The starting design is an antibody Fv that sits across the helices and loops of an RNA-binding S4 domain-containing protein from the Terrabacteria group. All structures and binding effects described here are computed predictions rather than measurements.

Target sequence: METKPYITLQQALKKYNLVSTGGEAKFVIQNGEVKVDGILETRRGRKLYGGETITYAAQKVVVKDVD

Starting design: VH: QITLKESGPTLVKPTQTLTLTCTFSGFSLSEDLVDASWIRQPPGKALEWLASIVDDDYKFNNPSLKSRLTVTKDTSKNQVVLTMTNMDPVDTATYYCAREIDTEEYGSAIDIWGQGTLVTVSS VL: DIQMTQSPSSLSTSVGDRVTITCRASQDSGNPVAWYQQKPGKAPKLLIYATSKLQSGVASRFSGSGSGTDFTFTISSLQPEDVATYFCQQTSANIVTFGQGTKLEIK

Computed backbone of the complex, before any changes:
Amino acid sequence: METKPYITLQQALKKYNLVSTGGEAKFVIQNGEVKVDGILETRRGRKLYGGETITYAAQKVVVKDVD
Amino acid sequence: QITLKESGPTLVKPTQTLTLTCTFSGFSLSEDLVDASWIRQPPGKALEWLASIVDDDYKFNNPSLKSRLTVTKDTSKNQVVLTMTNMDPVDTATYYCAREIDTEEYGSAIDIWGQGTLVTVSS
Amino acid sequence: DIQMTQSPSSLSTSVGDRVTITCRASQDSGNPVAWYQQKPGKAPKLLIYATSKLQSGVASRFSGSGSGTDFTFTISSLQPEDVATYFCQQTSANIVTFGQGTKLEIK
Repeated sequence: METKPYITLQQALKKYNLVSTGGEAKFVIQNGEVKVDGILETRRGRKLYGGETITYAAQKVVVKDVD
Repeated sequence: QITLKESGPTLVKPTQTLTLTCTFSGFSLSEDLVDASWIRQPPGKALEWLASIVDDDYKFNNPSLKSRLTVTKDTSKNQVVLTMTNMDPVDTATYYCAREIDTEEYGSAIDIWGQGTLVTVSS
Repeated sequence: DIQMTQSPSSLSTSVGDRVTITCRASQDSGNPVAWYQQKPGKAPKLLIYATSKLQSGVASRFSGSGSGTDFTFTISSLQPEDVATYFCQQTSANIVTFGQGTKLEIK
């Protein structure tokens, strides 16, 4: 069965210009600076399907256009 | 098939600098969500993480060793290089290259290890 | 930095016995633990990831559990080929930490 389209948390941070590189994404995610739907997320590979809210650096971004 | 192979000297003298190269086959170092890592193990002792590299701007070193370690990545050769300065007999160990993955399913884990290379530091 | 303390440091037991190895983190990072098997003269091999999930190709007699600071690795029925040293590992705040290892032997 095909899985739903997704974007990883690392990819989302880059897509929304919250970080510049995958290395920066790893750094901030694993240091506990990023929340998904208000909950701390330390896995840069966390899958996002659309509609999730990312919180980082006093910004909130809703994940869109995942496919 | 993914393989990692360590290469470099097997004997160094105290105070010398160690340089080890890890060559990746069957996998590109530019792929997302994976990092190259170096881990060592003194004979009969525990594994000790040394460093990981994501890119030239983002390297993560064991805090107890950070002043001695340099890690670089050459994606054109699919290689990672570890440099460790001021070697001492206590640094005698098997040095492993490894792939660290960081996915939703795995979390952060080391899924592929090289065969290891024994480096002896002795006069 | 988080330290991982394994117990016991060595264990000698019989084929068919249940083996339990524990790993305690010095603080609760909220992160999972991985378990590795290292046979004599070989590189480590990943057995358990995400605290409780079995790596592909690993025998079902191996299992993991735990949360917070306390994690457990179990071999339900020890086999001769399980002679090895076992390590736990956690990554937290970009630091990779291994336990000291548990050497498992058969009597």

Residues are numbered sequentially along each chain, without an antibody numbering scheme. VH supplies the salt bridges: D35 pairs with target K26 and R44, E100 with target K26, and D102 with target R44. Nearby, VH L33 and E104 lie along the target's R43–K47 loop, while VH Y58 and F60 cover the target helix bearing G23 and F27. VL adds hydrogen bonds to target Q30, N31 and T42. Each step mutates the parent sequence, meaning the best design so far, and a mutation is carried forward only where stated.

## Step 1: VH D35→H

The binder carrying VH D35→H is predicted to fall far short of the parent sequence. Aspartate bridges target K26 and R44, whereas the histidine variant has no reliable pose. A bulkier, largely neutral ring probably cannot satisfy these two positive charges.

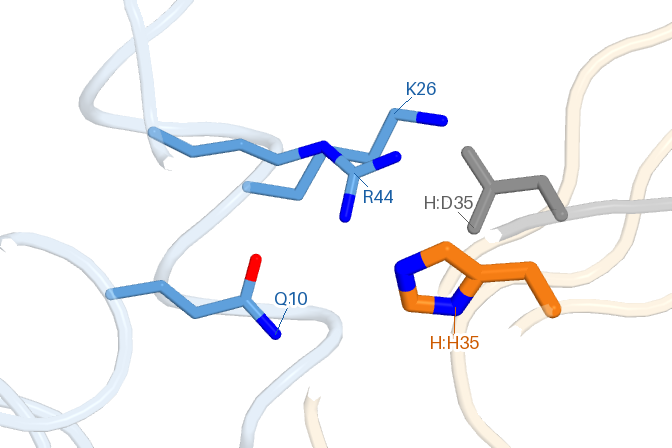
VH D35→H, with the old side chain gray, the new one orange, and target Q10, K26 and R44 blue. Dashes in these pictures mark polar contacts in a single prediction; only those that persist from model to model count as bonds in the text.

## Step 2: VH D55→E

With VH D55→E, predicted affinity increases, and the variant becomes the parent sequence. In CDR-H2, aspartate hydrogen-bonds to the backbone of target G23, while the longer glutamate only grazes target G22. These contacts do not explain the gain.

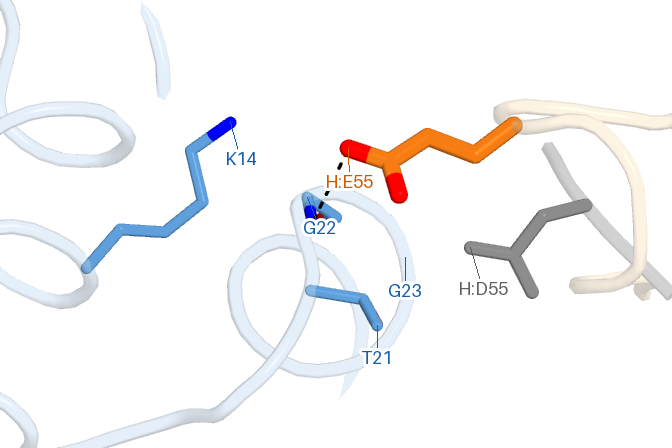
VH D55→E beside target K14, T21, G22 and G23.

## Step 3: VL N31→H

VL N31→H is expected to leave binding about the same. This CDR-L1 residue trades a hydrogen bond to target T42 for packing against target Q30 and T42. Contacts elsewhere are both gained and lost, and the changes may cancel.

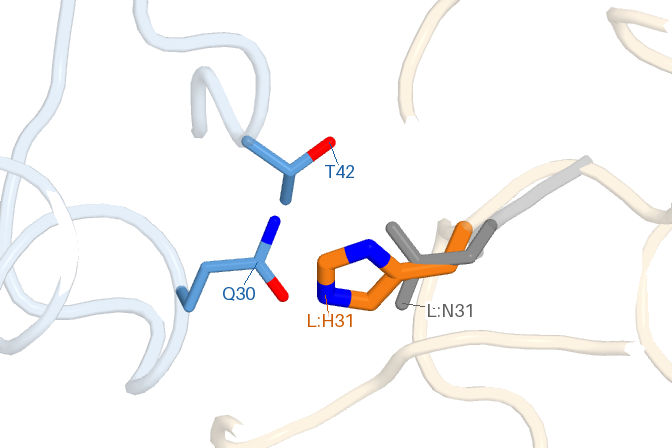
VL N31→H beside target Q30 and T42.

## Step 4: VH D102→I

VH D102→I merits attention because it greatly impairs modelled binding. The CDR-H3 aspartate rests against target R44 and forms a salt bridge with it; with isoleucine, the binder cannot be placed reliably. A hydrocarbon presumably cannot replace that charge pairing.

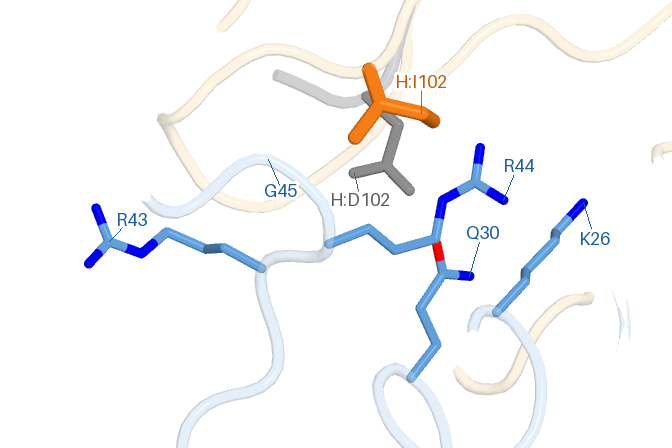
VH D102→I near target R43, R44 and G45.

## Step 5: VH L33→S

For VH L33→S, predicted binding drops sharply. Leucine in CDR-H1 lies against target R44 and G45, and no dependable pose emerges with serine. The small polar side chain probably lacks the nonpolar surface to cover this loop.

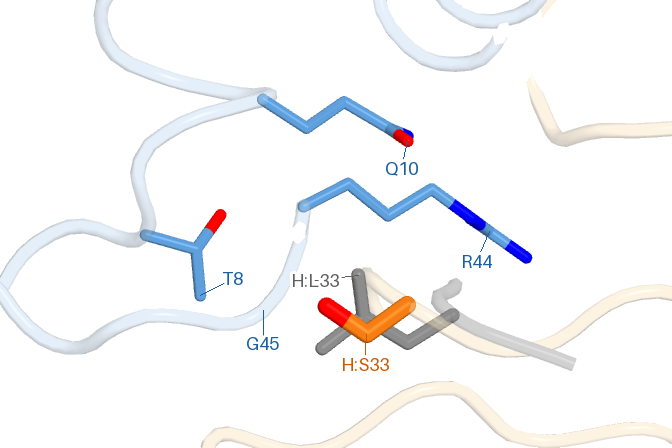
VH L33→S near target Q10, R44 and G45.

## Step 6: VH E104→Y

The binder carrying VH E104→Y underperforms the parent sequence in predicted binding. Glutamate lies along target R46 and K47, hydrogen-bonding to the latter's backbone and, through its own backbone, to target R43. The tyrosine variant's pose is uncertain, but a flexible acid plausibly suits this basic loop better than a neutral ring.

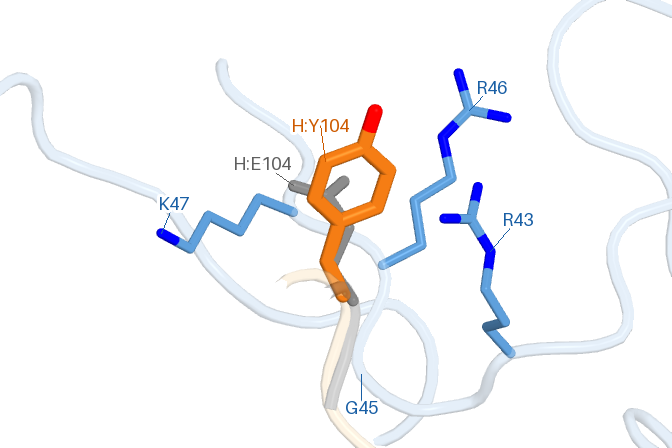
VH E104→Y beside target R43, G45, R46 and K47.

## Step 7: VH D32→N

With VH D32→N, computed affinity decreases. Aspartate in CDR-H1 hydrogen-bonds to target Q11, whereas asparagine merely brushes target Q10. Since the two are similar in size, the loss likely reflects the missing charge or hydrogen-bond acceptor.

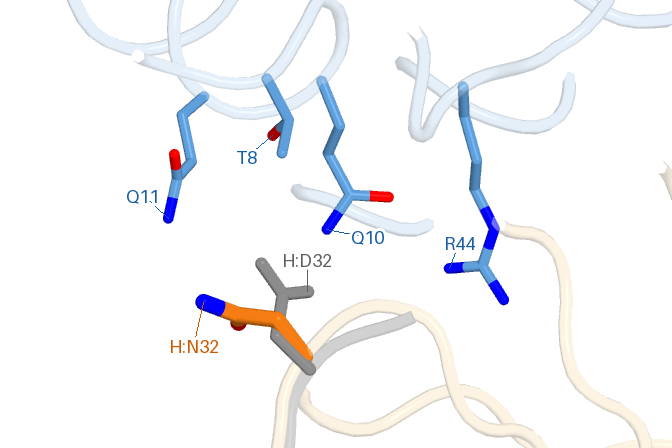
VH D32→N near target Q10 and Q11.

## Step 8: VH L33→E

VH L33→E is expected to weaken binding greatly. Leucine's packing against target R44 and G45 gives way to an unresolved pose. Even beside an arginine, an acid appears a poor substitute for nonpolar contact.

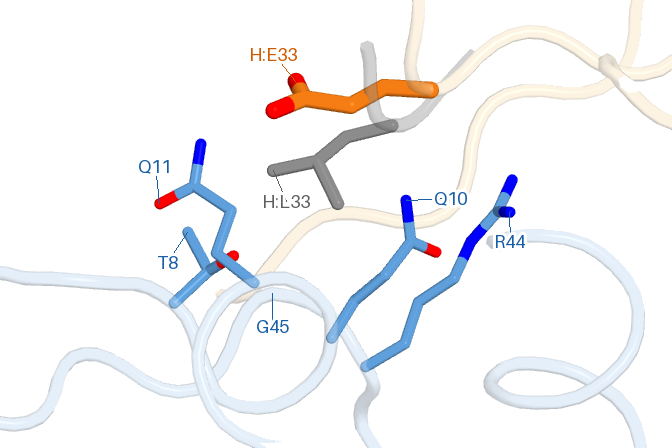
VH L33→E near target Q10, Q11, R44 and G45.

## Step 9: VH L33→G

VH L33→G is of interest because it impairs predicted binding. Glycine gives up the packing against target R44 and G45 and only skims target Q10 and R44, again suggesting that leucine's bulk matters. The contacts leave unclear why it costs less than serine.

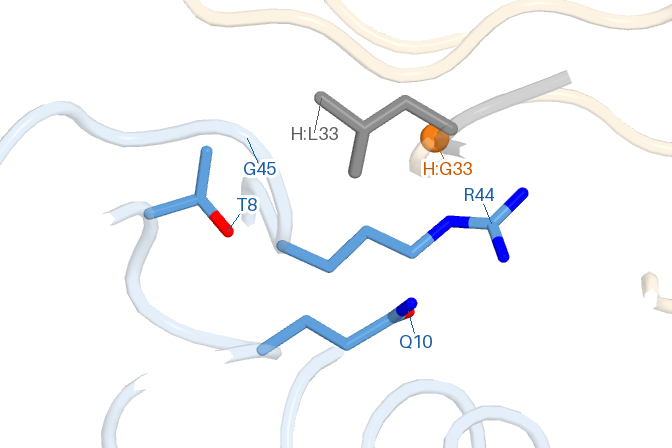
VH L33→G near target Q10, R44 and G45.

## Step 10: VH F60→E

For VH F60→E, modelled binding falls steeply. The CDR-H2 phenylalanine rests on target K26 and F27, and the variant has no trustworthy pose. This patch seems to favor a broad nonpolar face over a charged partner for the lysine.

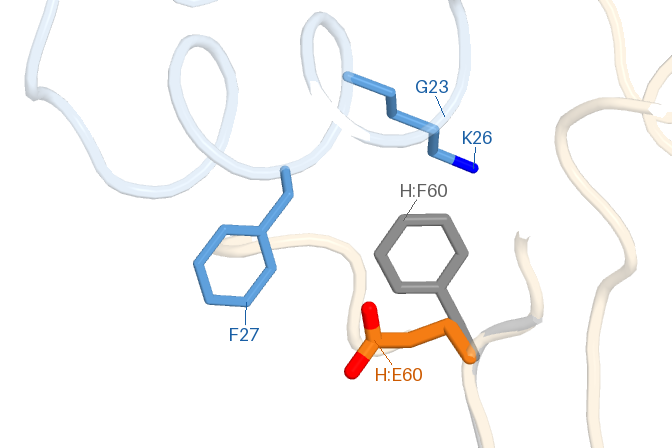
VH F60→E, overlaid on the parent's pose, with target G23, K26 and F27.

## Step 11: VH T103→V

The binder carrying VH T103→V is predicted to bind less well than the parent sequence. Threonine in CDR-H3 makes only marginal contact with target G45, yet swapping its hydroxyl for a methyl leaves the pose uncertain. Direct contacts do not account for this result.

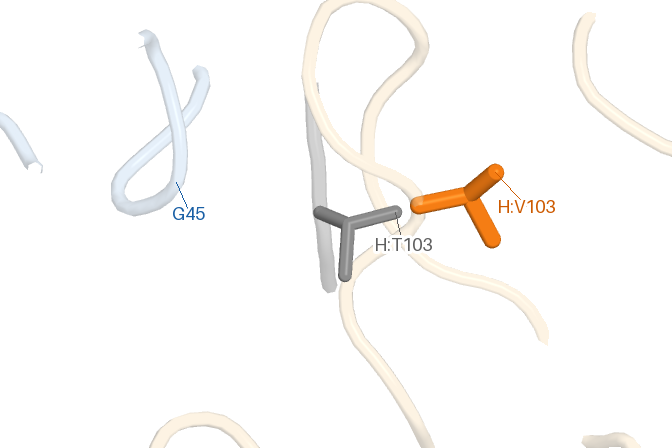
VH T103→V beside target G45.

## Step 12: VH L33→T

With VH L33→T, predicted affinity decreases. Threonine makes a backbone hydrogen bond to target R44 but lacks leucine's packing against target R44 and G45. Gains elsewhere, including a salt bridge from VH D32 to target K14, apparently fail to compensate.

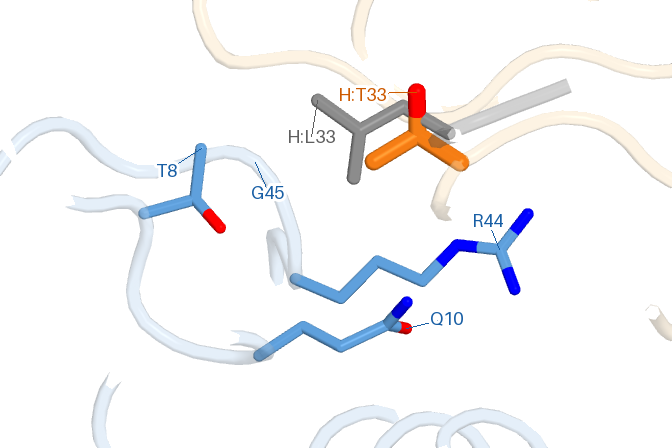
VH L33→T near target Q10, R44 and G45.

## Step 13: VH Y58→E

VH Y58→E is expected to weaken binding severely. The CDR-H2 tyrosine covers target G23, E24 and F27, while glutamate yields no reliable pose. Losing the ring probably removes useful packing, and target E24 may also repel the new charge.

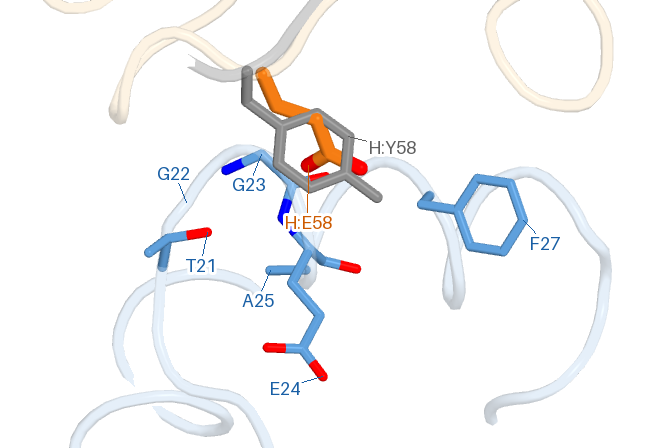
VH Y58→E, overlaid on the parent's pose, with target G23, E24 and F27.

## Step 14: VH F60→V

VH F60→V is notable because it impairs computed binding. Phenylalanine reaches target K26 and F27, but valine holds no consistent target contact, and VH Y58 also loses its packing against target E24 and F27. Hydrophobicity alone thus seems insufficient without the ring's reach.

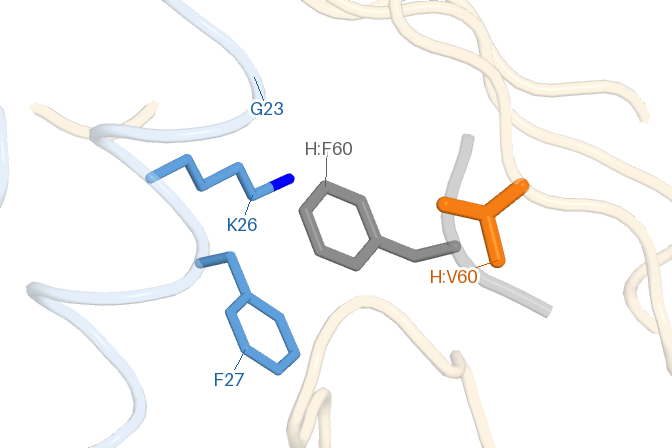
VH F60→V near target G23, K26 and F27.

## Step 15: VH D32→E

For VH D32→E, predicted binding goes up, and the mutation joins VH D55→E in the parent sequence. Glutamate keeps the hydrogen bond to target Q11 and adds a salt bridge to target K14. Its extra methylene plausibly lets the carboxylate serve both partners.

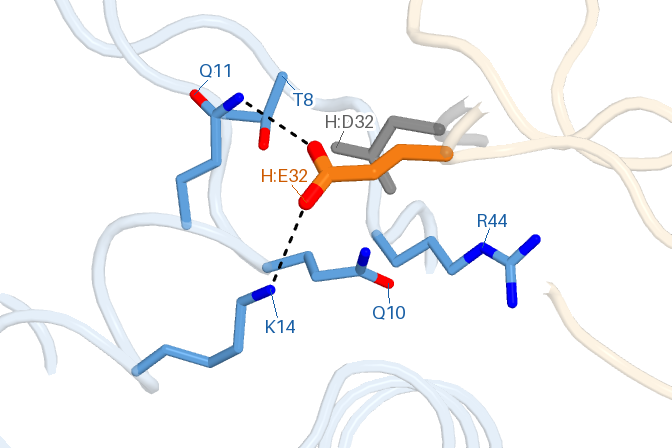
VH D32→E near target Q10, Q11 and K14.

## Step 16: VL A93→I

The binder carrying VL A93→I trails the parent sequence in modelled binding. Alanine in CDR-L3 shares a backbone-to-backbone hydrogen bond with target Q30, whereas isoleucine only grazes target Q30 and N31. Its branched bulk may hinder close approach to the helix.

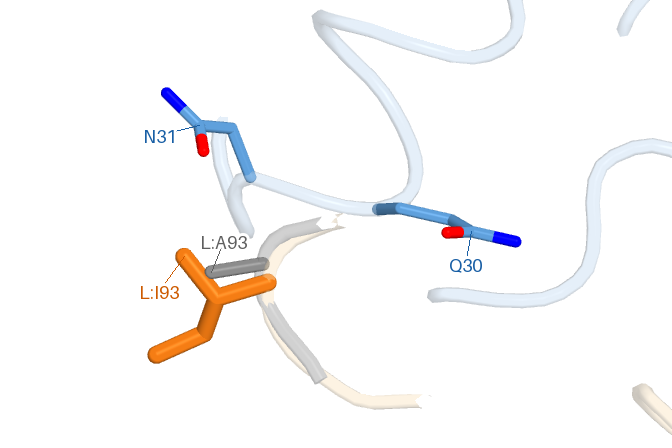
VL A93→I beside target Q30 and N31.

## Step 17: VL N94→G

With VL N94→G, predicted affinity increases greatly, and the mutation is kept. Asparagine lies against target Q30 and hydrogen-bonds to target N31 and the backbone of target F27; glycine retains only the bond from its own backbone to target Q30.

Elsewhere, VH E100 gains a salt bridge to target K26, VH L33 packing against target Q10, and VL G30 a backbone hydrogen bond to target T42, while VH D56, VL N31 and VL A93 lose hydrogen bonds. Removing the side chain may let the Fv settle into a better overall fit.

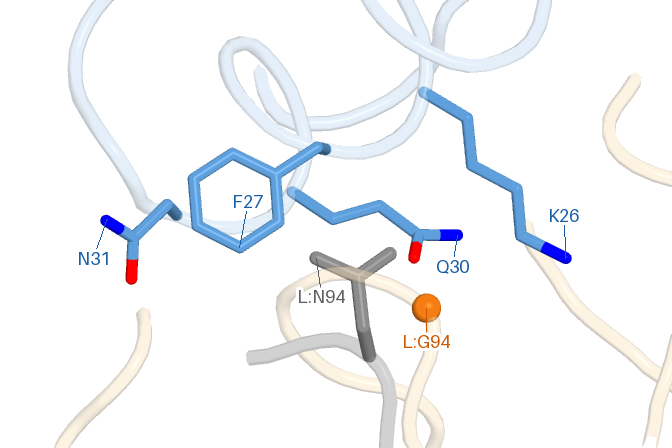
VL N94→G near target K26, F27, Q30 and N31.

## The resulting interface

The best design combines VH D32→E/D55→E with VL N94→G and is predicted to bind far better than the starting design.

Final design: VH: QITLKESGPTLVKPTQTLTLTCTFSGFSLSEELVDASWIRQPPGKALEWLASIVEDDYKFNNPSLKSRLTVTKDTSKNQVVLTMTNMDPVDTATYYCAREIDTEEYGSAIDIWGQGTLVTVSS VL: DIQMTQSPSSLSTSVGDRVTITCRASQDSGNPVAWYQQKPGKAPKLLIYATSKLQSGVASRFSGSGSGTDFTFTISSLQPEDVATYFCQQTSAGIVTFGQGTKLEIK

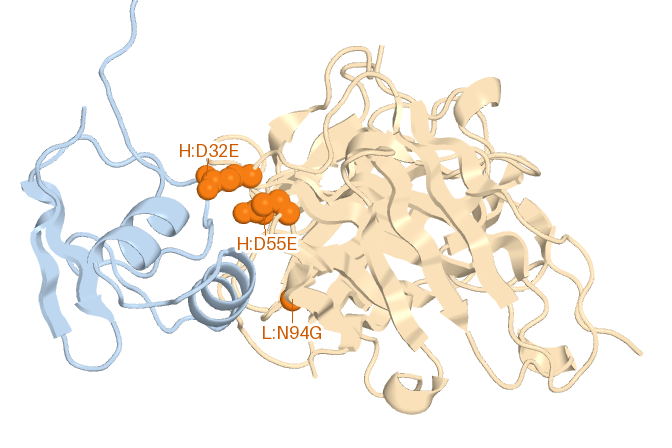
The final complex, with the target pale blue, the binder pale orange, and side chains that differ from the start as orange spheres.

The predictions favor acidic residues facing this target's basic side chains. VH D35, E100 and D102 engage the K26 and R44 pair on the target, and VH E104 follows target R46 and K47. Glutamate is preferred to aspartate at VH 32, where it reaches target Q11 and K14, and at VH 55, where it hydrogen-bonds to target Q10 in the confidently modelled final complex.

They also favor substantial packing: leucine at VH 33 against target Q10, R44 and G45, and aromatic rings at VH 58 and 60 over the target's G23–F27 stretch. Small residues suit VL 93 and 94, beside target Q30. The predictions argue against neutralizing the acids at VH 32, 35, 102 or 104, replacing VH T103 with valine, adding bulk at VL 93, or placing smaller or acidic side chains at the VH packing positions.